Target, the Mos1 transposase HTH domain-containing protein of Parelaphostrongylus tenuis: MELNREQKRLLMISEYKVGTNAADTVRRINEAWDEGTVGKTAVYDNFKEFKAGNERYRFRRRLL

Starting antibody Fv: VH: EVQLVQSGGDLVQPGGSLRLSCAVSGFTFSFSLMTWVRQAPGRGLEWVSLIGILGNTLYADSVKGRFTISRDNSKNTLYLQMNSLRVEDTAVYYCARTYITIGTSSLFDYWGQGTLVTVSS VL: DIQMTQSPSALSASVGDRVTITCQASQDISKFLNWYQQKPGKAPKLLIYDASKLHTGVPSRFSGGGSGTDFTFTISSLQPEDIATYYCHQTFGEQSTFGQGTKVELK

Backbone model:
């Protein structure tokens, strides 16, 4: 039942790729799993990184 | 061994409906994104639809409102419900697994064998 | 939609030749570019992802490069089994799109 860091990142990326905004992503992951599975700050920071990665030239290490 | 086994292709009239199935084995279906891609006879590849791990969906504009992608994780099966079919929907339809890399790229690494849908009067 | 333009549309080459195919995106897509091989009557097969990374089991004669808007796909020494149509594929946008394909034939 407990998700590791890589799995949480994959859920966030899955929602990002299908166009879900960050707020809905927090709600949808925590509804599908346990409440508190992902935090608001972590999801927003990851979405910023996903968007910034689309601008090239940068590595993102937050999930490692 | 990874397998994506497709079924449901047929000859239908314009305005008709058809449901395609893609039965999956060899990977964790419930934690995978899935995609439909089609190819009209003698033509290139066209992305049709994507379904996320949590069931959110995206559609190509050409099929939005007429096609519905869905999944049944208990049966490891992906579906494409096609309504209001048109002649231009005639194609081989492929299901594929969408794998997301650490770098957030999407790639279609496993494909079904394809099933032909023919829409004609 | 992000348009993907492949060049050339078709080419003929001899066994052992170096083959280069280019793909140009209508906007910056970073490295979100894949290459697929498709033989008649078969499903596409993934060769290259993230512009330059070989998928598992793909021979090292295949390579890819580029980022942003300009991408290349290279077969360093063409083999008979490499005769196929090749497609680039962008996954940067929500609406992923393919190039029109490049048919590679024997001379």
């Amino acid at each position: 039942m407990e998700l590791n860091r890589e799995q949480k990142r994959l859920l966030m990326i899955s929602e990002y790729k299908v166009g879900t905004n960050a707020a809905d992503t927090v709600r949808r992951i925590n509804e599908a799993w346990d409440e508190g599975t992902v935090g608001k700050t972590a999801v927003y920071d990851n979405f910023k990184e996903f968007k910034a990665g689309n601008e090239r030239y940068r590595f993102r290490r937050r999930l490692l | 061994e990874v397998q994506l086994v497709q079924s449901g292709g047929d000859l239908v009239q314009p305005g008709g409906s058809l449901r395609l199935s893609c039965a999956v084995s060899g990977f964790t279906f419930s934690f995978s994104l899935m995609t439909w891609v089609r190819q009209a006879p003698g033509r290139g590849l066209e992305w049709v639809s994507l379904i996320g791990i949590l069931g959110n969906t995206l559609y190509a504009d050409s099929v939005k409102g007429r096609f519905t992608i869905s999944r049944d994780n208990s049966k490891n099966t992906l579906y494409l419900q096609m309504n209001s079919l048109r002649v231009e929907d005639t194609a081989v339809y492929y299901c594929a697994r969408t794998y997301i890399t650490i770098g957030t790229s999407s790639l279609f690494d496993y494909w079904g064998q394809g099933t032909l849908v023919t829409v004609s009067s | 939609d992000i348009q993907m333009t492949q060049s050339p549309s078709a080419l003929s080459a001899s066994v052992g030749d170096r083959v280069t195919i280019t793909c140009q995106a209508s906007q910056d897509i970073s490295k979100f570019l894949n290459w697929y091989q498709q033989k008649p009557g078969k499903a596409p097969k993934l060769l290259i992802y993230d512009a330059s990374k070989l998928h598992t089991g793909v021979p090292s004669r295949f390579s890819g490069g580029g980022s942003g808007t300009d991408f290349t796909f290279t077969i360093s020494s063409l083999q008979p089994e490499d005769i196929a149509t090749y497609y680039c594929h962008q996954t940067f946008g929500e609406q992923s799109t393919f190039g029109q394909g490049t048919k590679v034939e024997l001379k």

The site was largely helical. Heavy-chain CDR-H1 and CDR-H2 covered a hydrophobic stretch including the target's Leu10, Leu11, Val18 and Trp33, while CDR-H3 reached Arg9, Ile13 and Lys17, and the light chain met Asn54. Binder residues carry H: or L: for their chain, target residues have no prefix, and numbering is sequential along each chain. All structures and binding changes were computed, not measured.

Introducing H:Ile102Tyr and L:Asp28Tyr in the first trial increased predicted affinity. In CDR-L1, the aspartate had made no stable contact, whereas the tyrosine lay against Asn54, Glu55, Tyr57 and Arg58 and hydrogen-bonded to that segment's backbone. H:Tyr102 kept the backbone bond to Arg9 and added packing there. Either ring may have helped by burying more surface, and this became the working design.

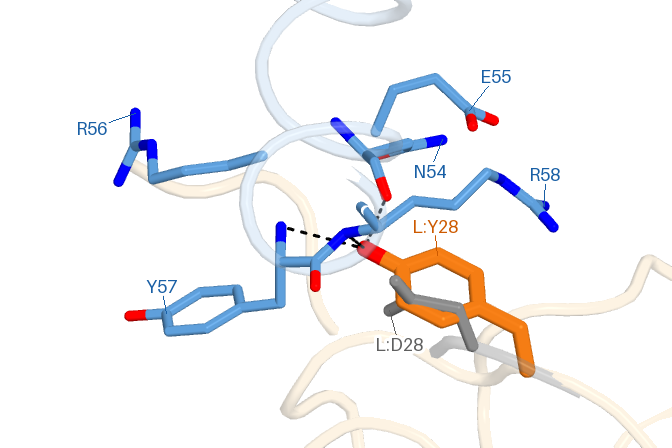
L:Asp28Tyr beside Asn54 to Arg58, with the old side chain gray, the new one orange and target residues blue. Each close-up shows one of several predicted models, with close polar atoms joined by dashes; the discussion ignores those that don't recur across predictions.

For H:Phe31Tyr with L:Lys31Ser, the computed result was a loss against the working design. H:Phe31 had nestled among Leu3, Gln7, Leu10, Leu11 and Trp33, but tyrosine only grazed Leu10, perhaps because its hydroxyl suited this greasy patch poorly. The serine also gave up the lysine's packing on Tyr57.

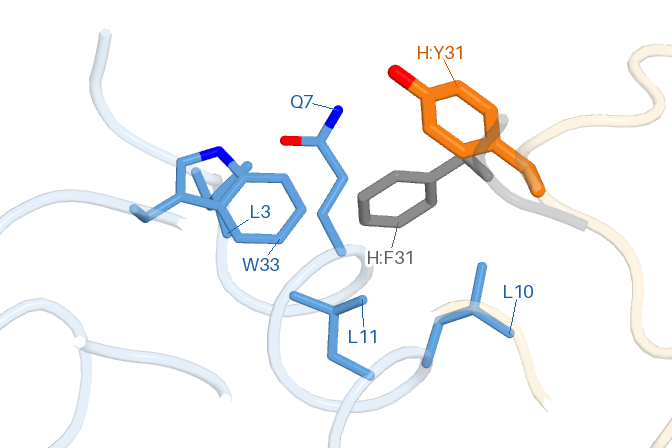
H:Phe31Tyr among Leu3, Gln7, Leu10, Leu11 and Trp33.

With H:Ile100Lys and L:Phe32Asp, the prediction was greatly weakened binding. The lysine still touched Ile13 but brought positive charge into the neighborhood of Lys17, and the aspartate lost most of the ring's contact with Asn54. The bond from H:Tyr102 to Arg9 also disappeared.

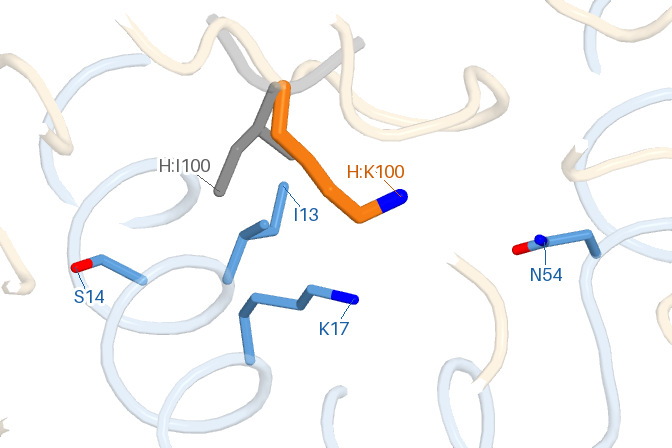
H:Ile100Lys near Ile13, Ser14 and Lys17.

The variant carrying H:Leu58Ile, L:Tyr28Met and L:Lys31Phe was expected to bind about as well as the working design, and was not kept. Isoleucine preserved the contact with Val18. Methionine traded the tyrosine's network for packing on Phe59, and L:Phe31 left Tyr57. The contacts did not explain why this cost so little.

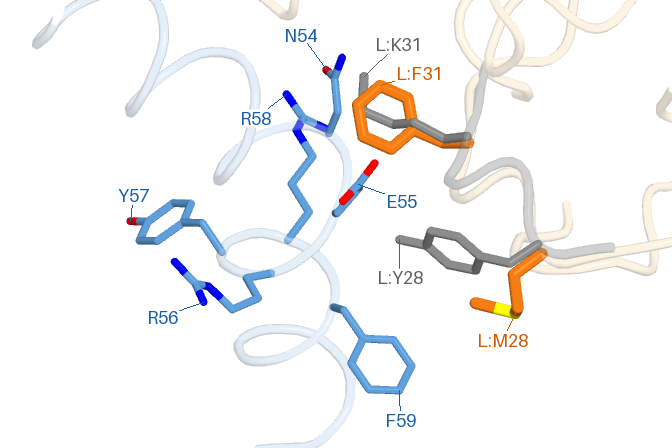
L:Tyr28Met and L:Lys31Phe beside Asn54 to Phe59.

With H:Leu54Ser and L:Ser30Thr applied, modelled binding was reduced. This CDR-H2 leucine had contacted Leu11, Glu15, Arg28, Ile29 and Trp33, with a backbone bond to Arg28. Serine offered only a hydrogen bond to Trp33, probably a poor return for the lost bulk. The threonine shed contacts that were already marginal.

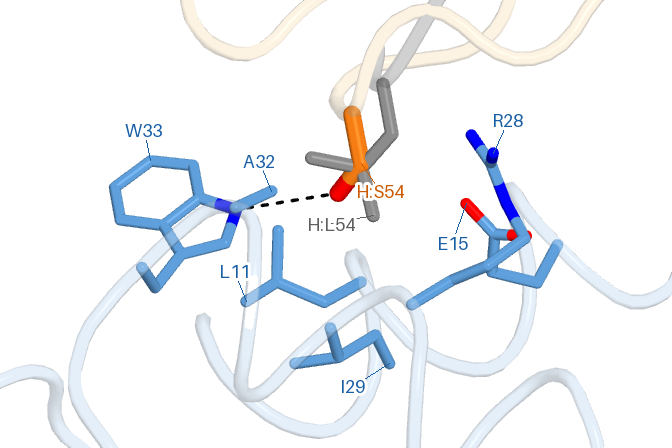
H:Leu54Ser among Leu11, Glu15, Arg28, Ile29 and Trp33.

Introducing H:Asn56Lys and H:Ile100Val raised predicted affinity, and both joined the working design. The lysine stayed on Val18 but gave up the asparagine's contacts with Thr20 and Arg28, while valine touched Lys17 as well as Ile13. Attraction between the lysine and nearby Glu15 was conceivable, but no salt bridge appeared, and the gain had no clear structural cause.

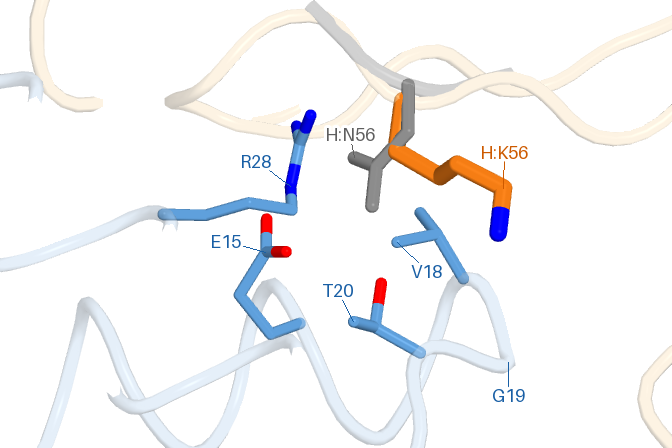
H:Asn56Lys near Glu15, Val18, Thr20 and Arg28.

For H:Tyr99His with H:Ser106Glu, the computed result was parity, so the working design stood. Glutamate turned a glancing contact with Lys17 into a salt bridge, while neither residue at H:99 engaged the target steadily. Packing lost between H:Leu50 and Val18, and between H:Val100 and Lys17, may have offset the bridge.

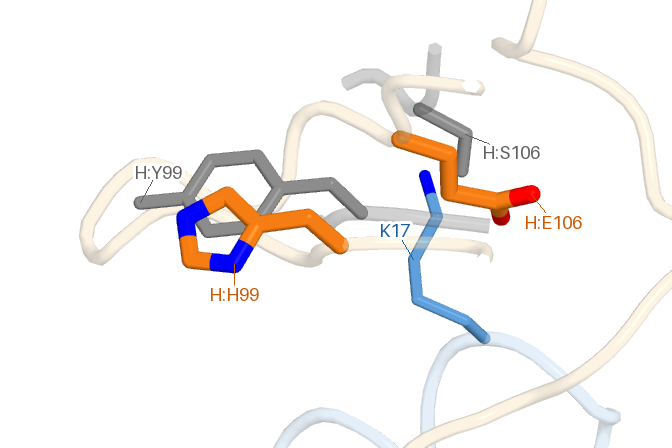
H:Ser106Glu and H:Tyr99His with Lys17.

The prediction for H:Val100Thr with H:Thr104Tyr, both in CDR-H3, was weaker binding. The more polar threonine stayed on Ile13 but let go of Lys17. Despite its size, the tyrosine found no new partner, repeating the backbone bond to Lys17 and the contact with Phe50. H:Tyr102 lost its bond to Arg9, suggesting that the loop had shifted.

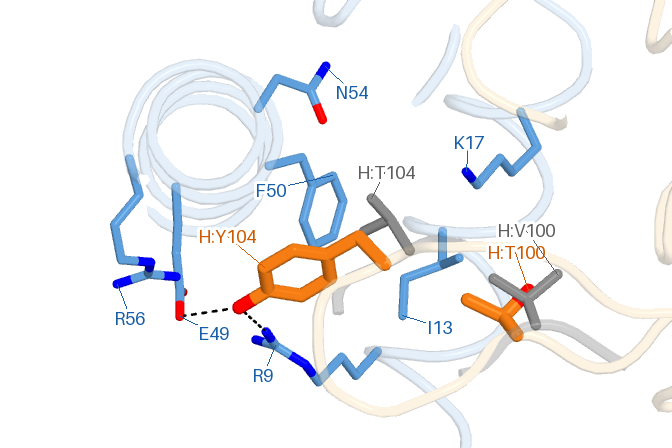
H:Thr104Tyr and H:Val100Thr near Arg9, Ile13, Lys17 and Phe50.

The variant with H:Leu33Asp and H:Leu58Trp was expected to bind much less tightly than the working design. Aspartate replaced packing on Ser14 with a hydrogen bond, and tryptophan added one to the Val18 backbone. However, H:Phe31 and H:Ile53 both lost Leu10, and H:Leu50 lost Val18. Burying a charge or accommodating the large ring may have disturbed the hydrophobic face.

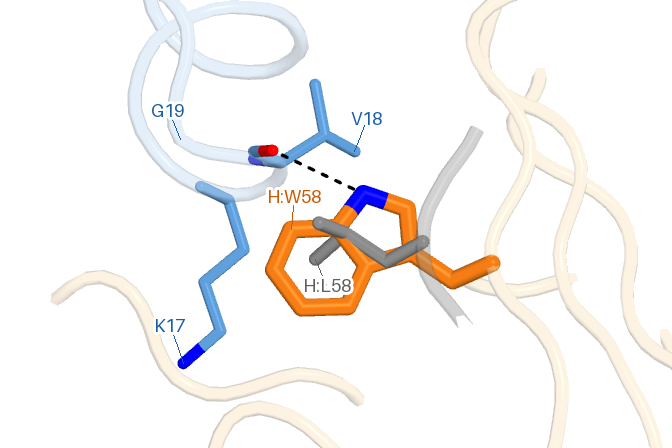
H:Leu58Trp beside Lys17, Val18 and Gly19.

With H:Ile53His and H:Tyr102Arg applied, modelled binding fell sharply. The CDR-H2 isoleucine had covered Leu10, Leu11 and Ser14 and made a backbone bond to Ser14; histidine retained only Leu11. Arginine formed a salt bridge with Glu6 but sat close to the similarly charged Arg9. Poorer packing and repulsion could both have outweighed the new bridge.

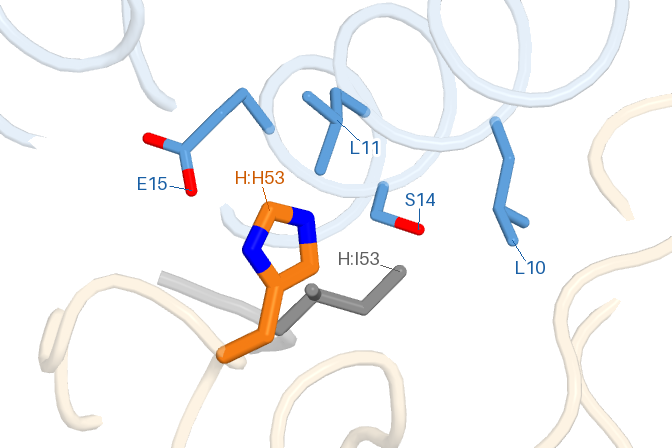
H:Ile53His beside Leu10, Leu11, Ser14 and Glu15.

Introducing H:Leu58Lys together with H:Tyr99His and H:Ser106Glu increased predicted affinity, and all three entered the working design. Lysine lay against Val18 as leucine had, and also hydrogen-bonded to the Lys17 backbone. H:Glu106 again bridged to Lys17, and H:His99 remained without a steady partner. Because those two mutations alone had given parity, the lysine appeared to make the difference in this background, perhaps by adding a polar tip while preserving the packing around Val18.

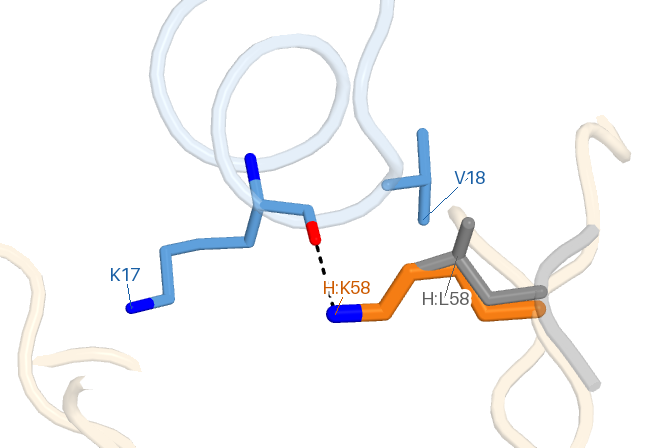
H:Leu58Lys beside Lys17 and Val18.

For H:Val100Arg, L:Tyr28Asp and L:Thr91Val, the computed result was a large loss. Arginine kept Ile13 but placed its charge next to Lys17, where repulsion was likely. Aspartate exchanged the tyrosine's packing and hydrogen bonds for a salt bridge with Arg61, and in CDR-L3 the valine lost the threonine's backbone bond to Lys17. Any of the three could have contributed.

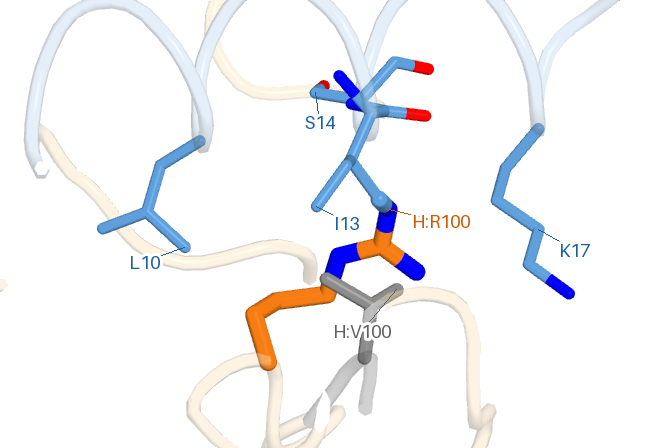
H:Val100Arg near Leu10, Ile13, Ser14 and Lys17.

The prediction for H:Val100Met, H:Gly103Gln and L:Phe32His was essentially unchanged binding, and they were not carried forward. Methionine reached both Ile13 and Lys17 without adding charge, glutamine merely brushed Arg9, and histidine replaced packing on Asn54 with a hydrogen bond. H:Thr104 lost its backbone bond to Lys17, which may have cancelled any benefit.

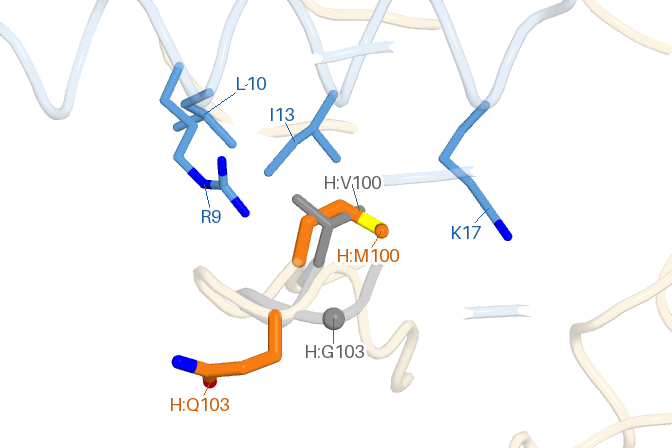
H:Val100Met and H:Gly103Gln near Arg9, Leu10, Ile13 and Lys17.

The variant carrying H:Leu33Lys, L:Ser30Asp and L:Phe32Val was expected to bind far more weakly. The leucine had rested on Ser14 and the phenylalanine on Asn54, with the serine at the fringe of Asn54 and Tyr57. The new complex could not be placed reliably, so its contacts offered no explanation, although both trials that put a charge at H:33 fared badly.

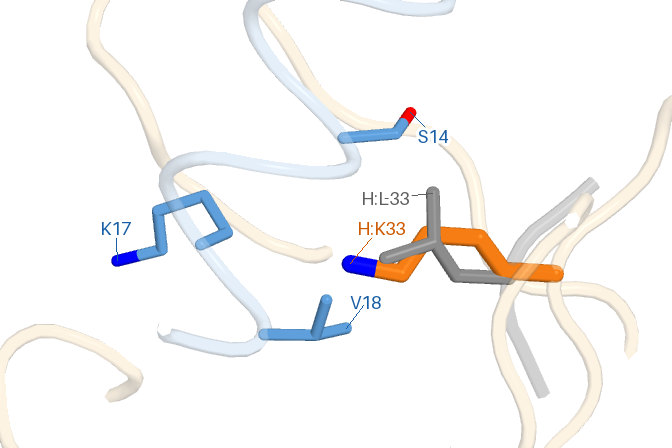
H:Leu33Lys near Ser14, Lys17 and Val18.

With L:Tyr28Arg and L:Phe92Tyr applied, modelled binding was maintained, and the working design stayed as it was. Arginine kept none of the tyrosine's contacts along Asn54 to Arg58, and L:Tyr92 no longer rested on Asn54. The contacts did not account for the parity; this light-chain edge may have contributed less than its extent suggested.

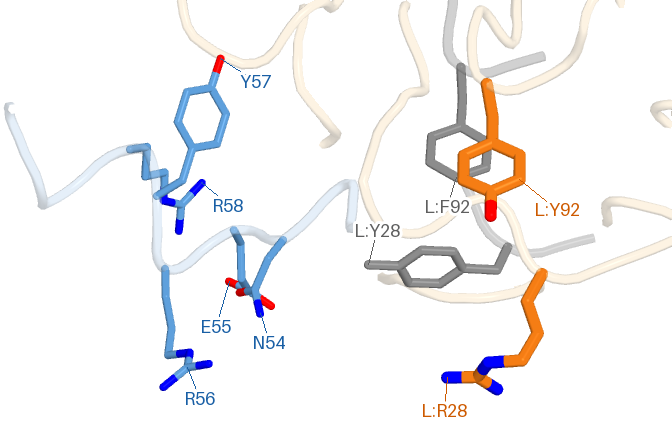
L:Tyr28Arg and L:Phe92Tyr beside Asn54 to Arg58.

Introducing H:Ile53Ser and L:Phe32Leu decreased predicted affinity. Serine kept the backbone bond to Ser14 and added a side-chain bond, but abandoned Leu10 and Leu11, and nearby H:Phe31 and H:Leu54 lost some packing too. L:Leu32 only skimmed Lys17 and Asn54. A hydrogen bond again seemed a poor substitute for hydrophobic contact.

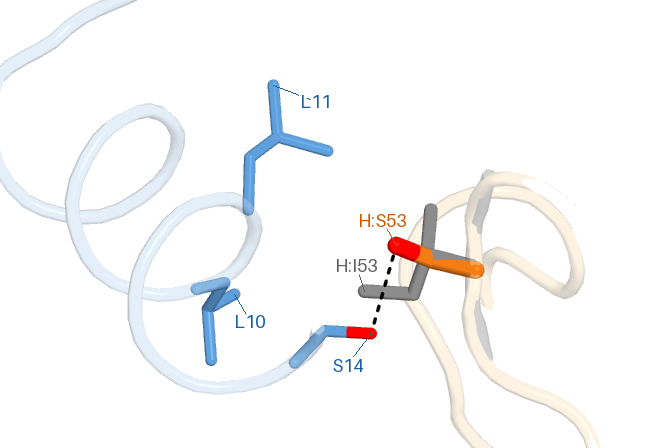
H:Ile53Ser beside Leu10, Leu11 and Ser14.

For H:Leu54Asn with H:Val100Leu, the computed result was a steep loss. Like serine before it, asparagine reduced the broad contacts at H:54 to a hydrogen bond with Trp33. H:Leu100 extended from Ile13 onto Leu10 and Ser14, while H:Phe31, H:Leu50 and H:Thr104 each gave up some packing. The vacated pocket was a plausible cause, though crowding at H:100 could not be excluded.

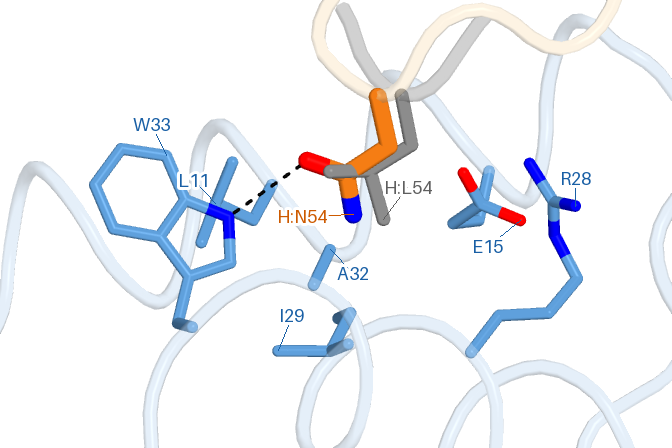
H:Leu54Asn among Leu11, Glu15, Arg28, Ile29 and Trp33.

The prediction for H:Leu54Tyr, H:Lys58Arg and L:Phe92Leu was far weaker binding. The mutations replaced the leucine between Leu11 and Trp33, the lysine on Lys17 and Val18, and a ring on Asn54. Tyrosine may have been too large for the leucine's pocket, but no dependable binding geometry emerged to check that idea.

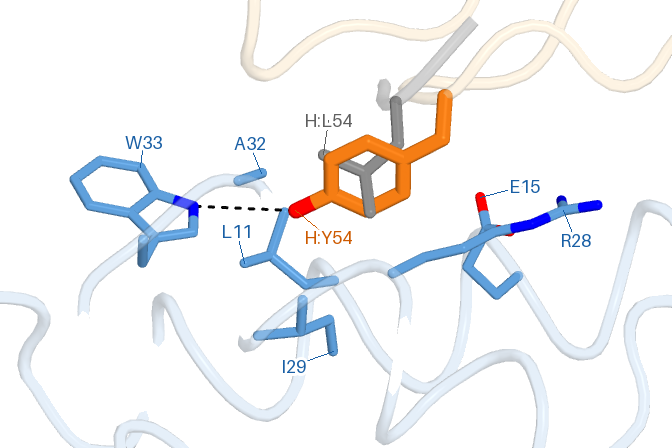
H:Leu54Tyr with Leu11, Glu15, Arg28, Ile29, Ala32 and Trp33.

The best design overall came from the eleventh trial: VH: EVQLVQSGGDLVQPGGSLRLSCAVSGFTFSFSLMTWVRQAPGRGLEWVSLIGILGKTKYADSVKGRFTISRDNSKNTLYLQMNSLRVEDTAVYYCARTHVTYGTSELFDYWGQGTLVTVSS VL: DIQMTQSPSALSASVGDRVTITCQASQYISKFLNWYQQKPGKAPKLLIYDASKLHTGVPSRFSGGGSGTDFTFTISSLQPEDIATYYCHQTFGEQSTFGQGTKVELK

It carried H:Asn56Lys, H:Leu58Lys, H:Tyr99His, H:Ile100Val, H:Ile102Tyr, H:Ser106Glu and L:Asp28Tyr. Its predicted binding was far better than that of the starting antibody, and its interface was modelled with confidence.

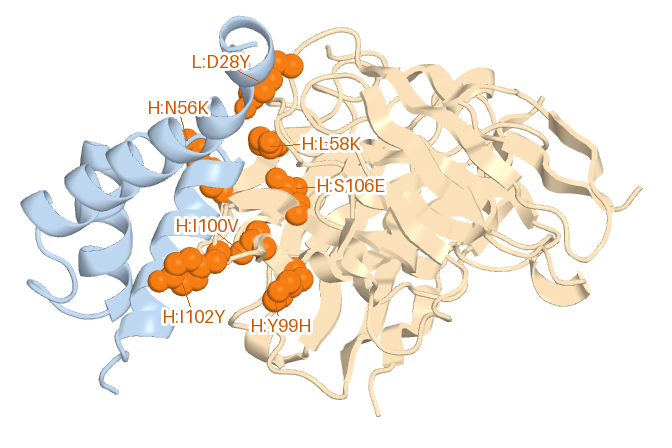
The final complex, with the target pale blue, the binder pale orange and the side chains that differ from the start as orange spheres.

The predictions favored keeping the heavy chain's hydrophobic core: phenylalanine at H:31 against Leu10, Leu11 and Trp33, isoleucine at H:53 over Leu10 and Leu11, and leucines at H:54 between Leu11, Ile29 and Trp33, at H:33 on Ser14 and at H:50 on Val18. Around it, they favored a modest nonpolar side chain at H:100 on Ile13, tyrosine at H:102 along Arg9, and lysines at H:56 and H:58 over Val18, the latter reaching the Lys17 backbone while glutamate at H:106 paired with that residue's charge. Tyrosine at L:28 gave the broadest contact with Asn54 to Arg58, although variants with methionine or arginine there held level. Since mutations came in groups, the things to avoid remained inferences: polar replacements at H:31, H:53 or H:54, either charge at H:33, positive charge at H:100 or H:102 near Lys17 and Arg9, and loss of the aromatic ring at L:32.